The target is a serine hydrolase from Gammaproteobacteria.

Target sequence: MTRGVAKRVLMIWLLAAGYHSTAAQVPLQDLSHELMVGQHPGIEAMVIHQQGRVVTAAVSFGIDEELPDLRSVTKSVTALLVGIALDQGSLRSVDQPVAELLPAYARAFERDPRKTRITIADLLTMRSGLDCDDWNPKSPGHEDKMYRKRDWVRFWISQALVSEPGSRFSYCTGNAIALGLIIKQATGRSVDEFAAVELFEPLGIHTARWARWNRGREIDSGGHLRLHPESLARIGDLVGAAGQYSDKQLISSSWIDQMTQIRTSIPGMSQSYGYLWWLDQTTRPELPKTRLLMAWGNGGSYLFVLPELQASVAFVGNRYNRPDAREPMLWMRDRILPALAPTTDSDR

Starting minibinder: MDEEAKDLLFKFFRRLLRLMKRMFRLREEYFRNGGDDDDDDFFREFARKMRRYMEEFQFAQAVMFSFMKEYGIDFEEMFKFMDKHFDDDDFE

Folding the sequences together gives this model.
Amino acid sequence: MTRGVAKRVLMIWLLAAGYHSTAAQVPLQDLSHELMVGQHPGIEAMVIHQQGRVVTAAVSFGIDEELPDLRSVTKSVTALLVGIALDQGSLRSVDQPVAELLPAYARAFERDPRKTRITIADLLTMRSGLDCDDWNPKSPGHEDKMYRKRDWVRFWISQALVSEPGSRFSYCTGNAIALGLIIKQATGRSVDEFAAVELFEPLGIHTARWARWNRGREIDSGGHLRLHPESLARIGDLVGAAGQYSDKQLISSSWIDQMTQIRTSIPGMSQSYGYLWWLDQTTRPELPKTRLLMAWGNGGSYLFVLPELQASVAFVGNRYNRPDAREPMLWMRDRILPALAPTTDSDR
Amino acid sequence: MDEEAKDLLFKFFRRLLRLMKRMFRLREEYFRNGGDDDDDDFFREFARKMRRYMEEFQFAQAVMFSFMKEYGIDFEEMFKFMDKHFDDDDFE
Repeated sequence: MTRGVAKRVLMIWLLAAGYHSTAAQVPLQDLSHELMVGQHPGIEAMVIHQQGRVVTAAVSFGIDEELPDLRSVTKSVTALLVGIALDQGSLRSVDQPVAELLPAYARAFERDPRKTRITIADLLTMRSGLDCDDWNPKSPGHEDKMYRKRDWVRFWISQALVSEPGSRFSYCTGNAIALGLIIKQATGRSVDEFAAVELFEPLGIHTARWARWNRGREIDSGGHLRLHPESLARIGDLVGAAGQYSDKQLISSSWIDQMTQIRTSIPGMSQSYGYLWWLDQTTRPELPKTRLLMAWGNGGSYLFVLPELQASVAFVGNRYNRPDAREPMLWMRDRILPALAPTTDSDR
Repeated sequence: MDEEAKDLLFKFFRRLLRLMKRMFRLREEYFRNGGDDDDDDFFREFARKMRRYMEEFQFAQAVMFSFMKEYGIDFEEMFKFMDKHFDDDDFE
């Protein structure tokens, strides 16, 4: 590239790419500015889409080539992959016993045949019945104990069955790890390959990194997926459009509907749970009921999907196990939702 | 343009120029190593890397446009700023 030509090419490229974003409302511009000037150092990026267009995007500088760790947002992506496997007929039904799809672990099911009643739906709803609770540090199946093992699924299925499958919510990362092996068994492809071909490439997502377990042989479908923030927002657009992206149906609308139905209420929380997705709705009396679908990760990483507003809001954070990791939830309620909600004549 | 806007814009241009430099190096490497040959694996790897950089460019562009709207900066002002504060050595 000769002197001065690279600058001209960049400026021509910026001009030729045009203006892809919709004008942001002033409150969203303020939040973007706050991020860019470093007022919120725990939040590395924010991307807001509405009607398939970028409304605003901001970074804290320093996130250039590093893919952010989305933590438990990964579980919600795994739910999309289960749906694609069901749509393809590779999985028969969410009511299918997981024992049929975990043949390497047959001895665990032989030792306690009651575990043969655990279904795919029980994993998706966090109701396996196994003694695993990531919210209780004393739980024998806690994810921190699982991470220290070579074989995470063997650790997970070896836990005692302490309730009937399907009867009791207990947040357990092992459930989502097991779904990764189930997808692999059903499709013949590892989760990363299946996701790349069936989900990421159709969304224009070409940069993704999965964590691994079992000496690198298996994919961590429960946590530590790394995606670019814009990629996360595109996943939100897919979900908010009932499985459509551009002119293609990537995931059946019936799966998106089933995935985002309330399956359990959680005591002490306003959010409910679907198939590895958190579910809430607006409480603002001046608005129609507006569903808030969430992929929620430790450290301040979120994907918020507002189907009735045709909006997706992606945050990437780095405040693991810290109270200020909840800031995006507050901003969603107090700043973002009010700015994205339609203005009616009754609001004047 | 205020000093905060100038500082952020400078940081943004350095990021975009570095990313553009990587794309040009990848393209040069591809054609230097016989990119027109029948090696489908070589072309697929080049295309994969190029799509990754284009994805990063699109995101950086979205952030730039949001920034421009915040500070009321048009493309002419951006070009004048880039021409004043960067030269070809900033592509290194």

All structures and changes in binding described here were computed, and none was measured.

## Candidate 1

F24Y, R52K and F79Y made one conservative substitution in each of the binder's three helices. The starting design could not be placed reliably on the target, so the old residues had no assignable contacts. Assessed against the target, the variant showed essentially no change in predicted affinity. Its placement was equally uncertain, and the starting design remained the parent, the best design so far.

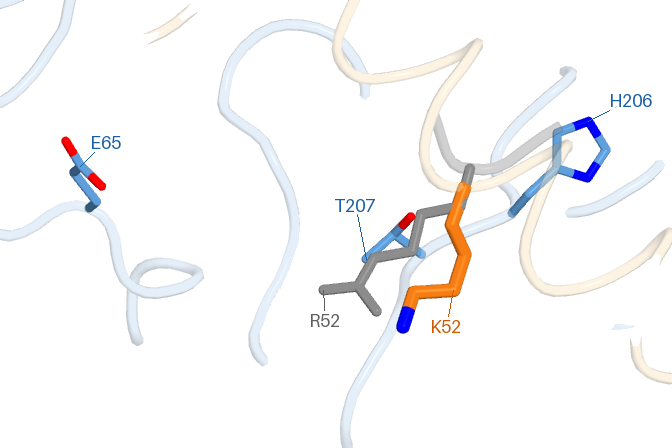
R52K near target Glu65, His206 and Thr207, with the old side chain gray, the new one orange and the target's residues blue. Only one of the repeated predictions is pictured each time, with dashes for its possible hydrogen bonds; the discussion ignores those that don't recur across predictions.

## Candidate 2

E4Y, L17F and K21M all fell in helix 1, again with no known contacts to lose. Versus the parent, this candidate was predicted to bind better, and it was carried forward.

A defined pose emerged. Tyr4 hydrogen-bonded to the backbone of target Met36 and rested against Val37. Phe17 lay along Ala6, Lys7 and Leu10 of the target's N-terminal helix, while Met21 only grazed Ala6. Trading charges for nonpolar surface probably suited these largely hydrophobic patches, though no substitution was tested alone.

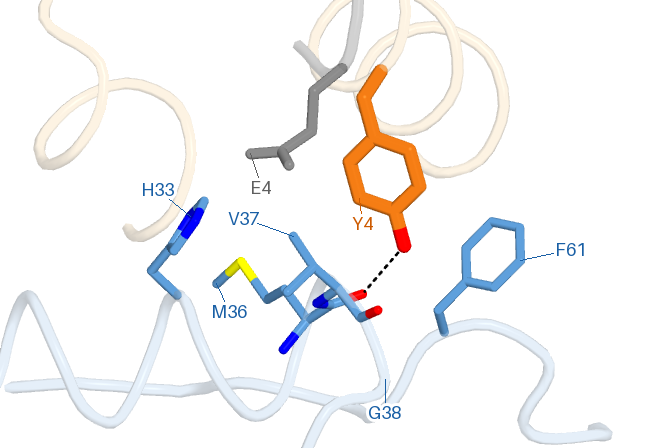
E4Y beside target His33, Met36, Val37 and Phe61.

## Candidate 3

Y4M, V63S, D83Y and D88Y replaced the binder's Tyr4, next to target Met36 and Val37; Val63, against the target's strand residues Ala57 and Val59; Asp83, salt-bridged to target Lys7; and Asp88, hydrogen-bonded to the backbone of target Gly4 and Lys7. This binder was predicted to bind far more weakly than the parent.

No reliable pose remained. Removing both carboxylates near Lys7 and putting a polar serine against the hydrophobic strand were both plausible causes.

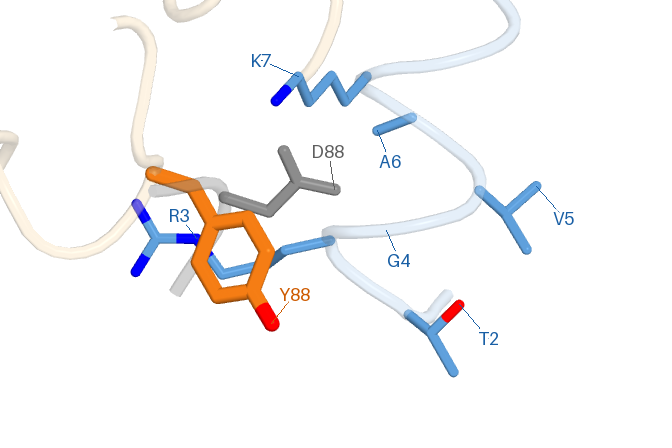
D88Y beside target residues Thr2 to Lys7.

## Candidate 4

F57K changed a helix 2 ring that contacted target Leu10 and Trp13, while D83S and D88M removed the two aspartates at target Lys7. The variant showed a large loss in computed affinity, and its position became uncertain. Lysine was probably a poor partner for leucine and tryptophan, but the missing aspartates could have mattered as much.

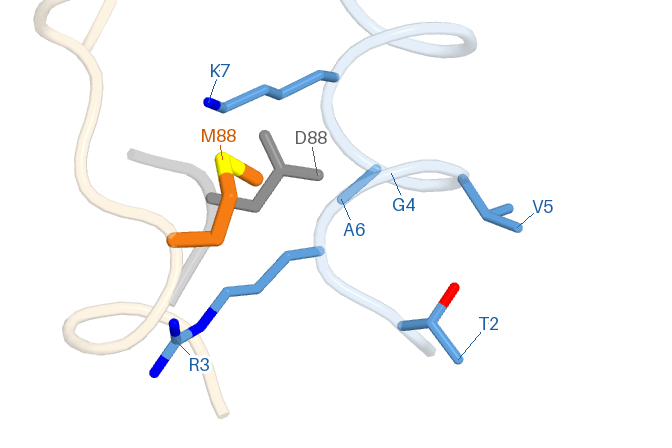
D88M with target Gly4, Lys7 and their neighbours.

## Candidate 5

L8I, M20E and D88E altered the binder's Leu8, which brushed target Met36; Met20, nestled among target Ala6, Val9, Leu10 and Trp13; and the loop residue Asp88, at target Gly4 and Lys7. Versus the parent, predicted binding was much worse, with no settled pose.

Placing a charge in the nonpolar surroundings of position 20 was the likeliest problem. Glu88 kept its charge, although its extra length may have disturbed the backbone hydrogen bonds.

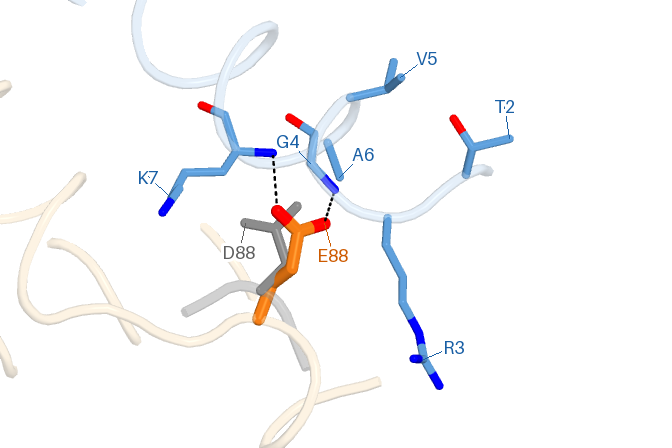
D88E alongside the target's Thr2 to Lys7 segment.

## Candidate 6

Y4S, L8F and K11A changed one face of helix 1. Tyr4 had met target Met36 and Val37, Leu8 had only skimmed Met36, and Lys11 had no consistent partner. The resulting binder was expected to bind far more weakly than the parent, and could not be placed with confidence. Serine may have been too short to cover target Val37, or phenylalanine too bulky beside Met36.

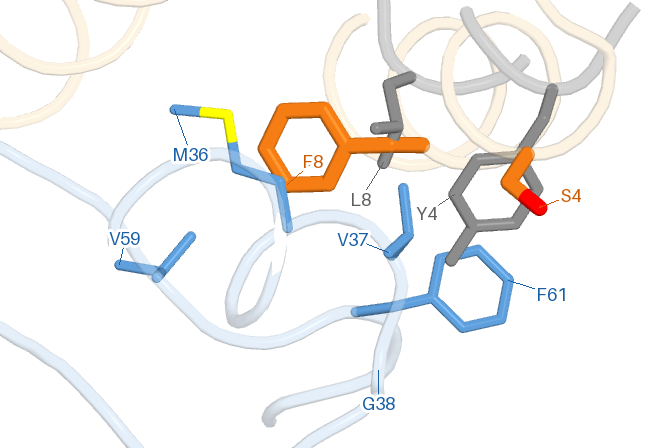
L8F and Y4S near target Met36, Val37, Val59 and Phe61.

## Candidate 7

E56W, F79G and D88L replaced the binder's Glu56, at the edge of target His228; Phe79, against target Met11 and Leu15; and Asp88, at target Gly4 and Lys7. Modelled against the target, the variant suffered a large loss in affinity and had no dependable pose.

Glycine removed a hydrophobic contact and probably destabilized helix 3. Every replacement of Asp88 had now accompanied a steep decline, but always alongside other substitutions, so its own importance stayed unresolved.

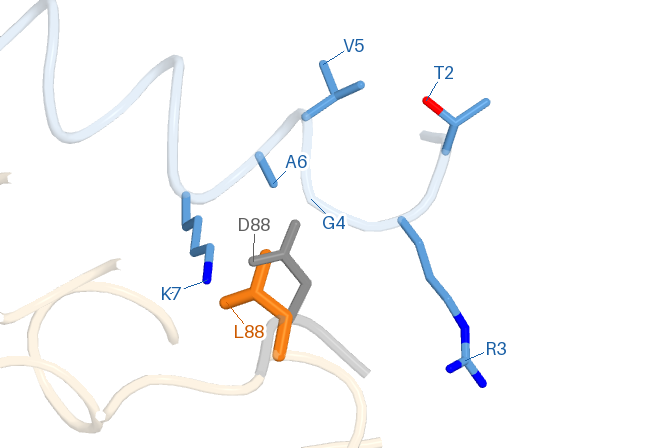
D88L laid onto the parent's pose, with target residues Thr2 to Lys7.

## Candidate 8

R52E, E55D and E70A lay along helix 2. Arg52 had hydrogen-bonded to the backbone of target His206, Glu55 to target His206, Thr207 and Ser231, and Glu70 to target Ser32 while touching Gln29. Versus the parent, the candidate was predicted to bind better, and it took the parent's place.

Glu52 rested against target Thr207. Asp55 kept hydrogen bonds to the backbone of target His206 and Thr207 and to the threonine side chain, while Ala70 hardly reached Gln29. Elsewhere, the binder's Gln58 gained a hydrogen bond to target Arg234, and Lys69 one to the Thr22 backbone. The shorter aspartate may have let helix 2 sit more snugly against the target's loop.

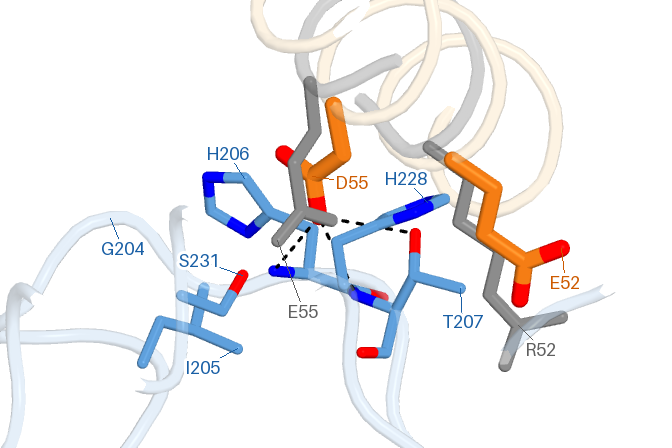
E55D and R52E at target residues Gly204 to Thr207, with His228 and Ser231.

## Candidate 9

M20F, Q58N and F65E changed the binder's Met20, among target Ala6, Val9, Leu10 and Trp13; Gln58, bonded to target Arg234; and Phe65, against target Leu14, Ala17 and Gly18. This binder was predicted to bind much more weakly than the parent, and its pose was no longer well defined.

Glutamate at 65 probably brought an unpaired charge onto a nonpolar surface. A rigid ring may also have fitted position 20 less well than flexible methionine.

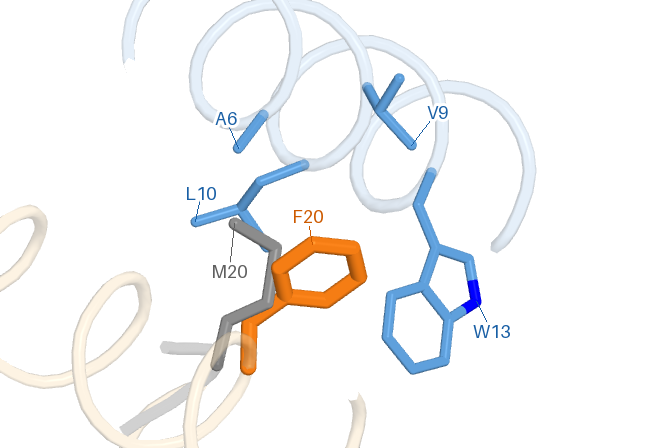
M20F among target Ala6, Val9, Leu10 and Trp13.

## Candidate 10

D7K, R51L and F86M replaced the binder's Asp7, which had no lasting contact; Arg51, which leaned on target His206; and the loop residue Phe86, which touched target Lys7 and bonded to it through its own backbone. The variant showed a gain in predicted affinity and became the parent.

The binder's Lys7 also found no partner. Leu51 stayed against target His206, and Met86 stayed against target Lys7 without the hydrogen bond. The binder's Asp55 added a hydrogen bond to the His206 side chain and Met78 reached target Leu14, but Tyr4, Leu8 and Asp83 each lost a contact. These mixed changes did not clearly explain the gain.

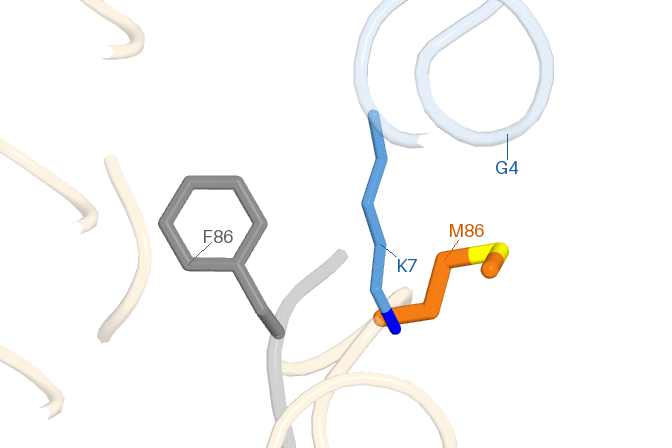
F86M next to target Gly4 and Lys7.

## Candidate 11

D55I removed the aspartate bonded to target His206 and Thr207. In helix 3, F75Y altered a ring touching target Leu14, Leu15, Gly18 and Tyr19, and M82Q a methionine against target Met11. Versus the parent, computed binding was far worse, and no trustworthy pose was found.

An isoleucine side chain could supply none of the aspartate's hydrogen bonds, making it the leading suspect, though the added polarity in helix 3 may have contributed.

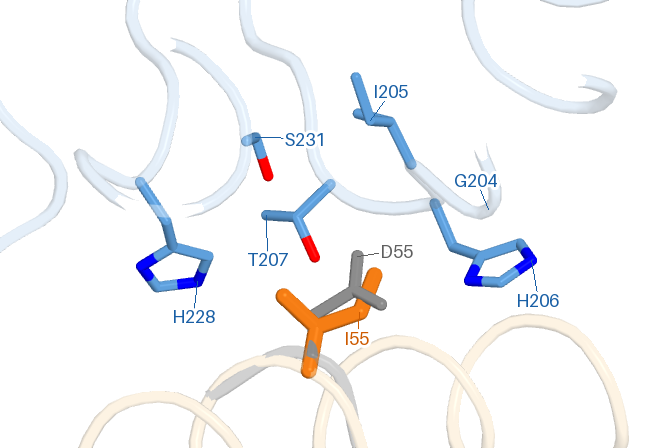
D55I laid onto the parent's pose, with target Gly204 to Thr207, His228 and Ser231.

## Candidate 12

E56A and F59Y changed two helix 2 residues: Glu56, against target His228, and Phe59, among target Val47, Val59, Pro229 and Glu230. This binder was predicted to bind more strongly than the parent and was kept.

Ala56 made only light contact with target Glu66 and His228, while Tyr59 lay against Glu66, His228, Pro229 and Glu230. In helix 1, Lys11 formed a salt bridge with target Asp64 and a hydrogen bond to the Ile63 backbone, and Arg15 paired with target Glu66. Removing a negative charge may have let this acidic target loop approach the binder's basic residues.

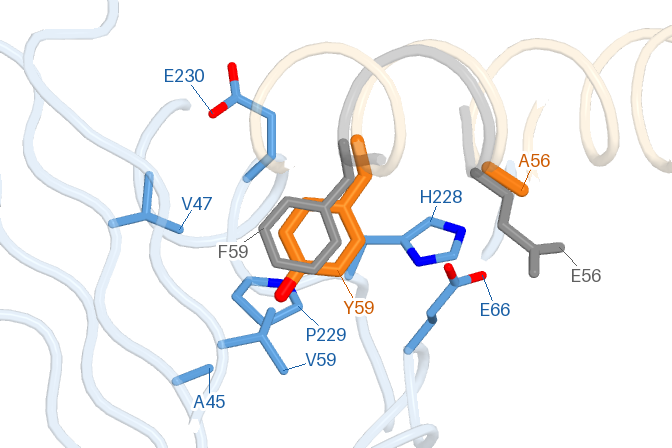
F59Y and E56A with target Val47, Val59, Glu66 and His228 to Glu230.

## Candidate 13

Y4Q, Y71F, F75R and F91L replaced four aromatic residues. Tyr4 had contacted target Met36, Val37 and Phe61; Tyr71, target His33; Phe75, target Leu14, Leu15 and Tyr19; and Phe91, target Lys7. Against the target, the variant gained predicted affinity, and it became the parent.

Gln4 touched target Val37 and bonded to its backbone, so a ring was not required there. Phe71 spread across target His33, Met36 and Val37, while Leu91 scarcely reached Lys7. Arg75 lay against target Leu15 and hydrogen-bonded to the backbone of Leu14 and Ala17, plausibly satisfying carbonyls exposed at the end of that helix. The binder's Gln61 also gained a hydrogen bond to target Trp13. No single substitution could be credited.

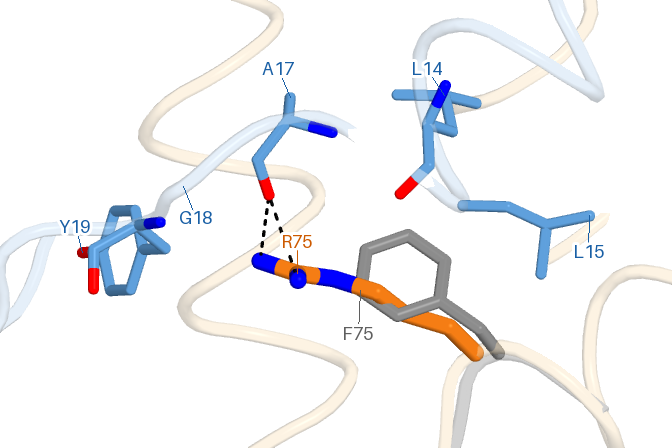
F75R beside target Leu14, Leu15, Ala17, Gly18 and Tyr19.

## Candidate 14

F17S, L51I and A62I changed the binder's Phe17, spanning target Arg3, Ala6, Lys7 and Leu10; Leu51, against target His206; and Ala62, loosely near target Tyr19, Val54 and Ala57. Versus the parent, the candidate was predicted to bind far worse.

Ser17 made no stable contact, whereas Ile51 still touched target His206 and Ile62 reached Val54 and Glu230. The binder's Lys11 lost its bonds to target Ile63 and Asp64, and Phe13 left target Leu10. Losing the ring at 17 was the most likely cause.

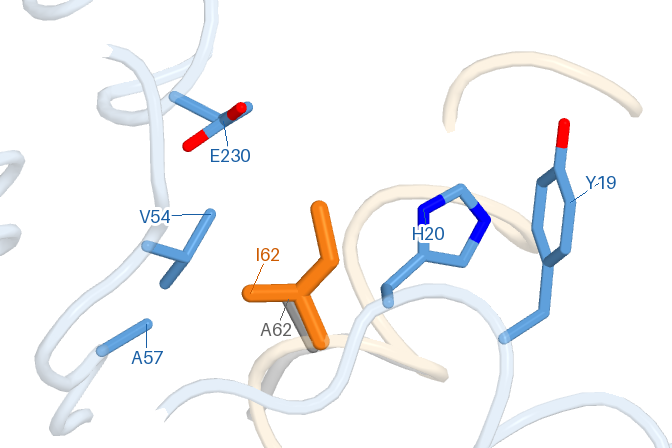
A62I among target Tyr19, His20, Val54, Ala57 and Glu230.

## Candidate 15

L8N, L16D and D55I replaced the binder's Leu8, against target Met36 and Phe61; Leu16, against target Leu10 and Leu14; and Asp55, bonded to target His206 and Thr207. This binder was expected to bind much more weakly than the parent.

The pose shifted. Asn8 only brushed target Phe61, Asp16 retained just Leu10, and Ile55 sat away from the loop, faintly touching Glu230, Arg234 and Tyr245. The binder's Glu52 bonded to target His206 instead. This second decline with D55I supported a role for the aspartate, although making two leucines polar was probably costly too.

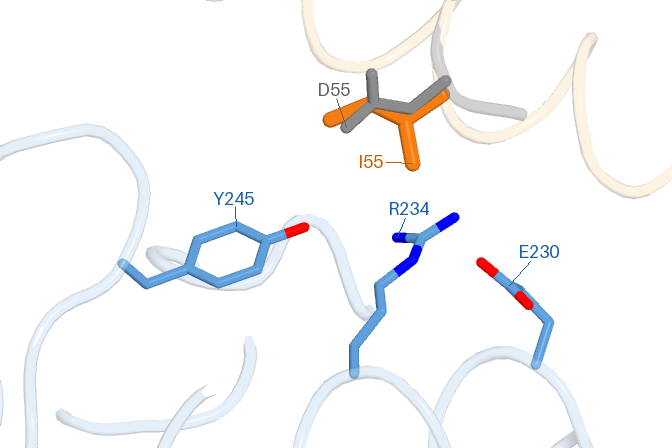
D55I with the parent laid onto the new pose, near target Glu230, Arg234 and Tyr245.

## Candidate 16

F17Y, Q58E, Q61R and A62I altered the binder's Phe17, on the target's N-terminal helix; Gln58 and Gln61, hydrogen-bonded to target Arg234 and Trp13 respectively; and Ala62, just within reach of target Val54. The variant showed about the same predicted affinity, and the parent was retained.

Tyr17 still covered target Ala6, Lys7 and Leu10. Glu58 made only marginal contact with Arg234, Arg61 lay against Leu14, and Ile62 again met Val54 and Glu230. Both glutamine hydrogen bonds thus appeared dispensable or offset. Tolerance of A62I here further implicated F17S in candidate 14.

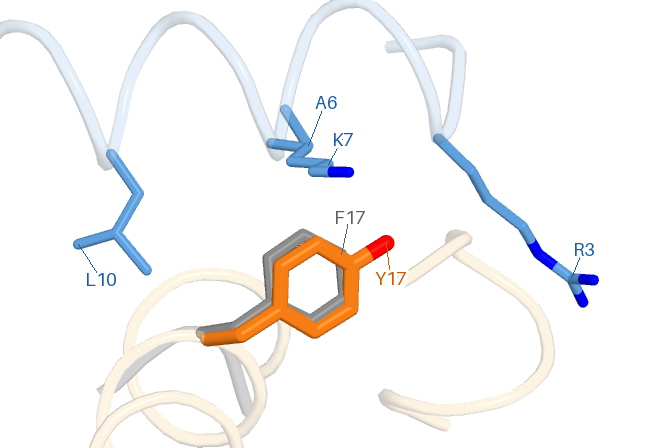
F17Y against target Arg3, Ala6, Lys7 and Leu10.

## The resulting design

Candidate 13 was the best overall, combining its own substitutions with those carried forward from candidates 2, 8, 10 and 12. It was predicted to bind far better than the starting design, through a confidently modelled interface.

Final sequence: MDEQAKKLLFKFFRRLFRLMMRMFRLREEYFRNGGDDDDDDFFREFARKMLEYMDAFQYAQAVMFSFMKAFGIDREEMFKFMDKHMDDDDLE

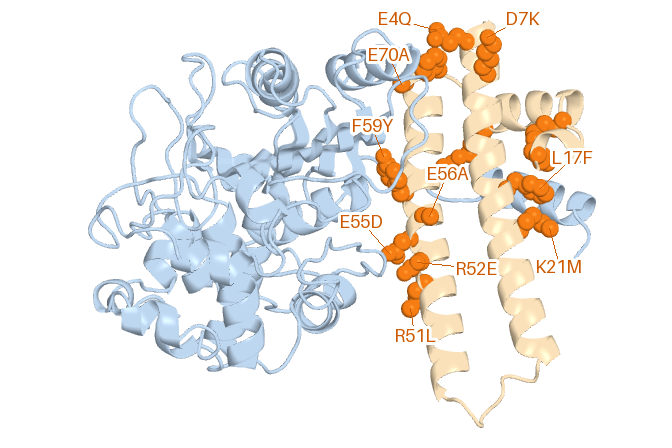
The whole final complex, with the target pale blue, the binder pale orange and side chains that differ from the start as orange spheres.

## What the predictions favored

The predictions favored broad hydrophobic cover of the target's N-terminal helix, from Ala6 to Leu15, supplied by the binder's Phe13, Leu16, Phe17, Met20, Phe57, Phe65, Met78, Phe79 and Met82. Position 17 suited an aromatic ring. The binder's Leu8, Phe67 and Phe71 covered a second patch around target Met36, and Val63 met the strand at target Ala57 and Val59.

Polar residues were favored where they had specific partners: Asp55 at target His206 and Thr207, Glu52 at Arg209, Lys11 and Arg15 at Asp64 and Glu66, and Arg75 at the backbone of Leu14 and Ala17. Position 4 accepted tyrosine or glutamine, each bonding to the target's backbone, and alanine at 56 with tyrosine at 59 suited the region around target His228.

The predictions argued against putting charged or very small side chains into the hydrophobic contacts, against a nonpolar residue at 55 and, less clearly, against replacing Asp88. Because substitutions always came in groups, each of these preferences remained an inference. The binder's Arg25 and Arg48 still sat close to target Arg3 and Arg209, and the effect of removing those like charges was not tested.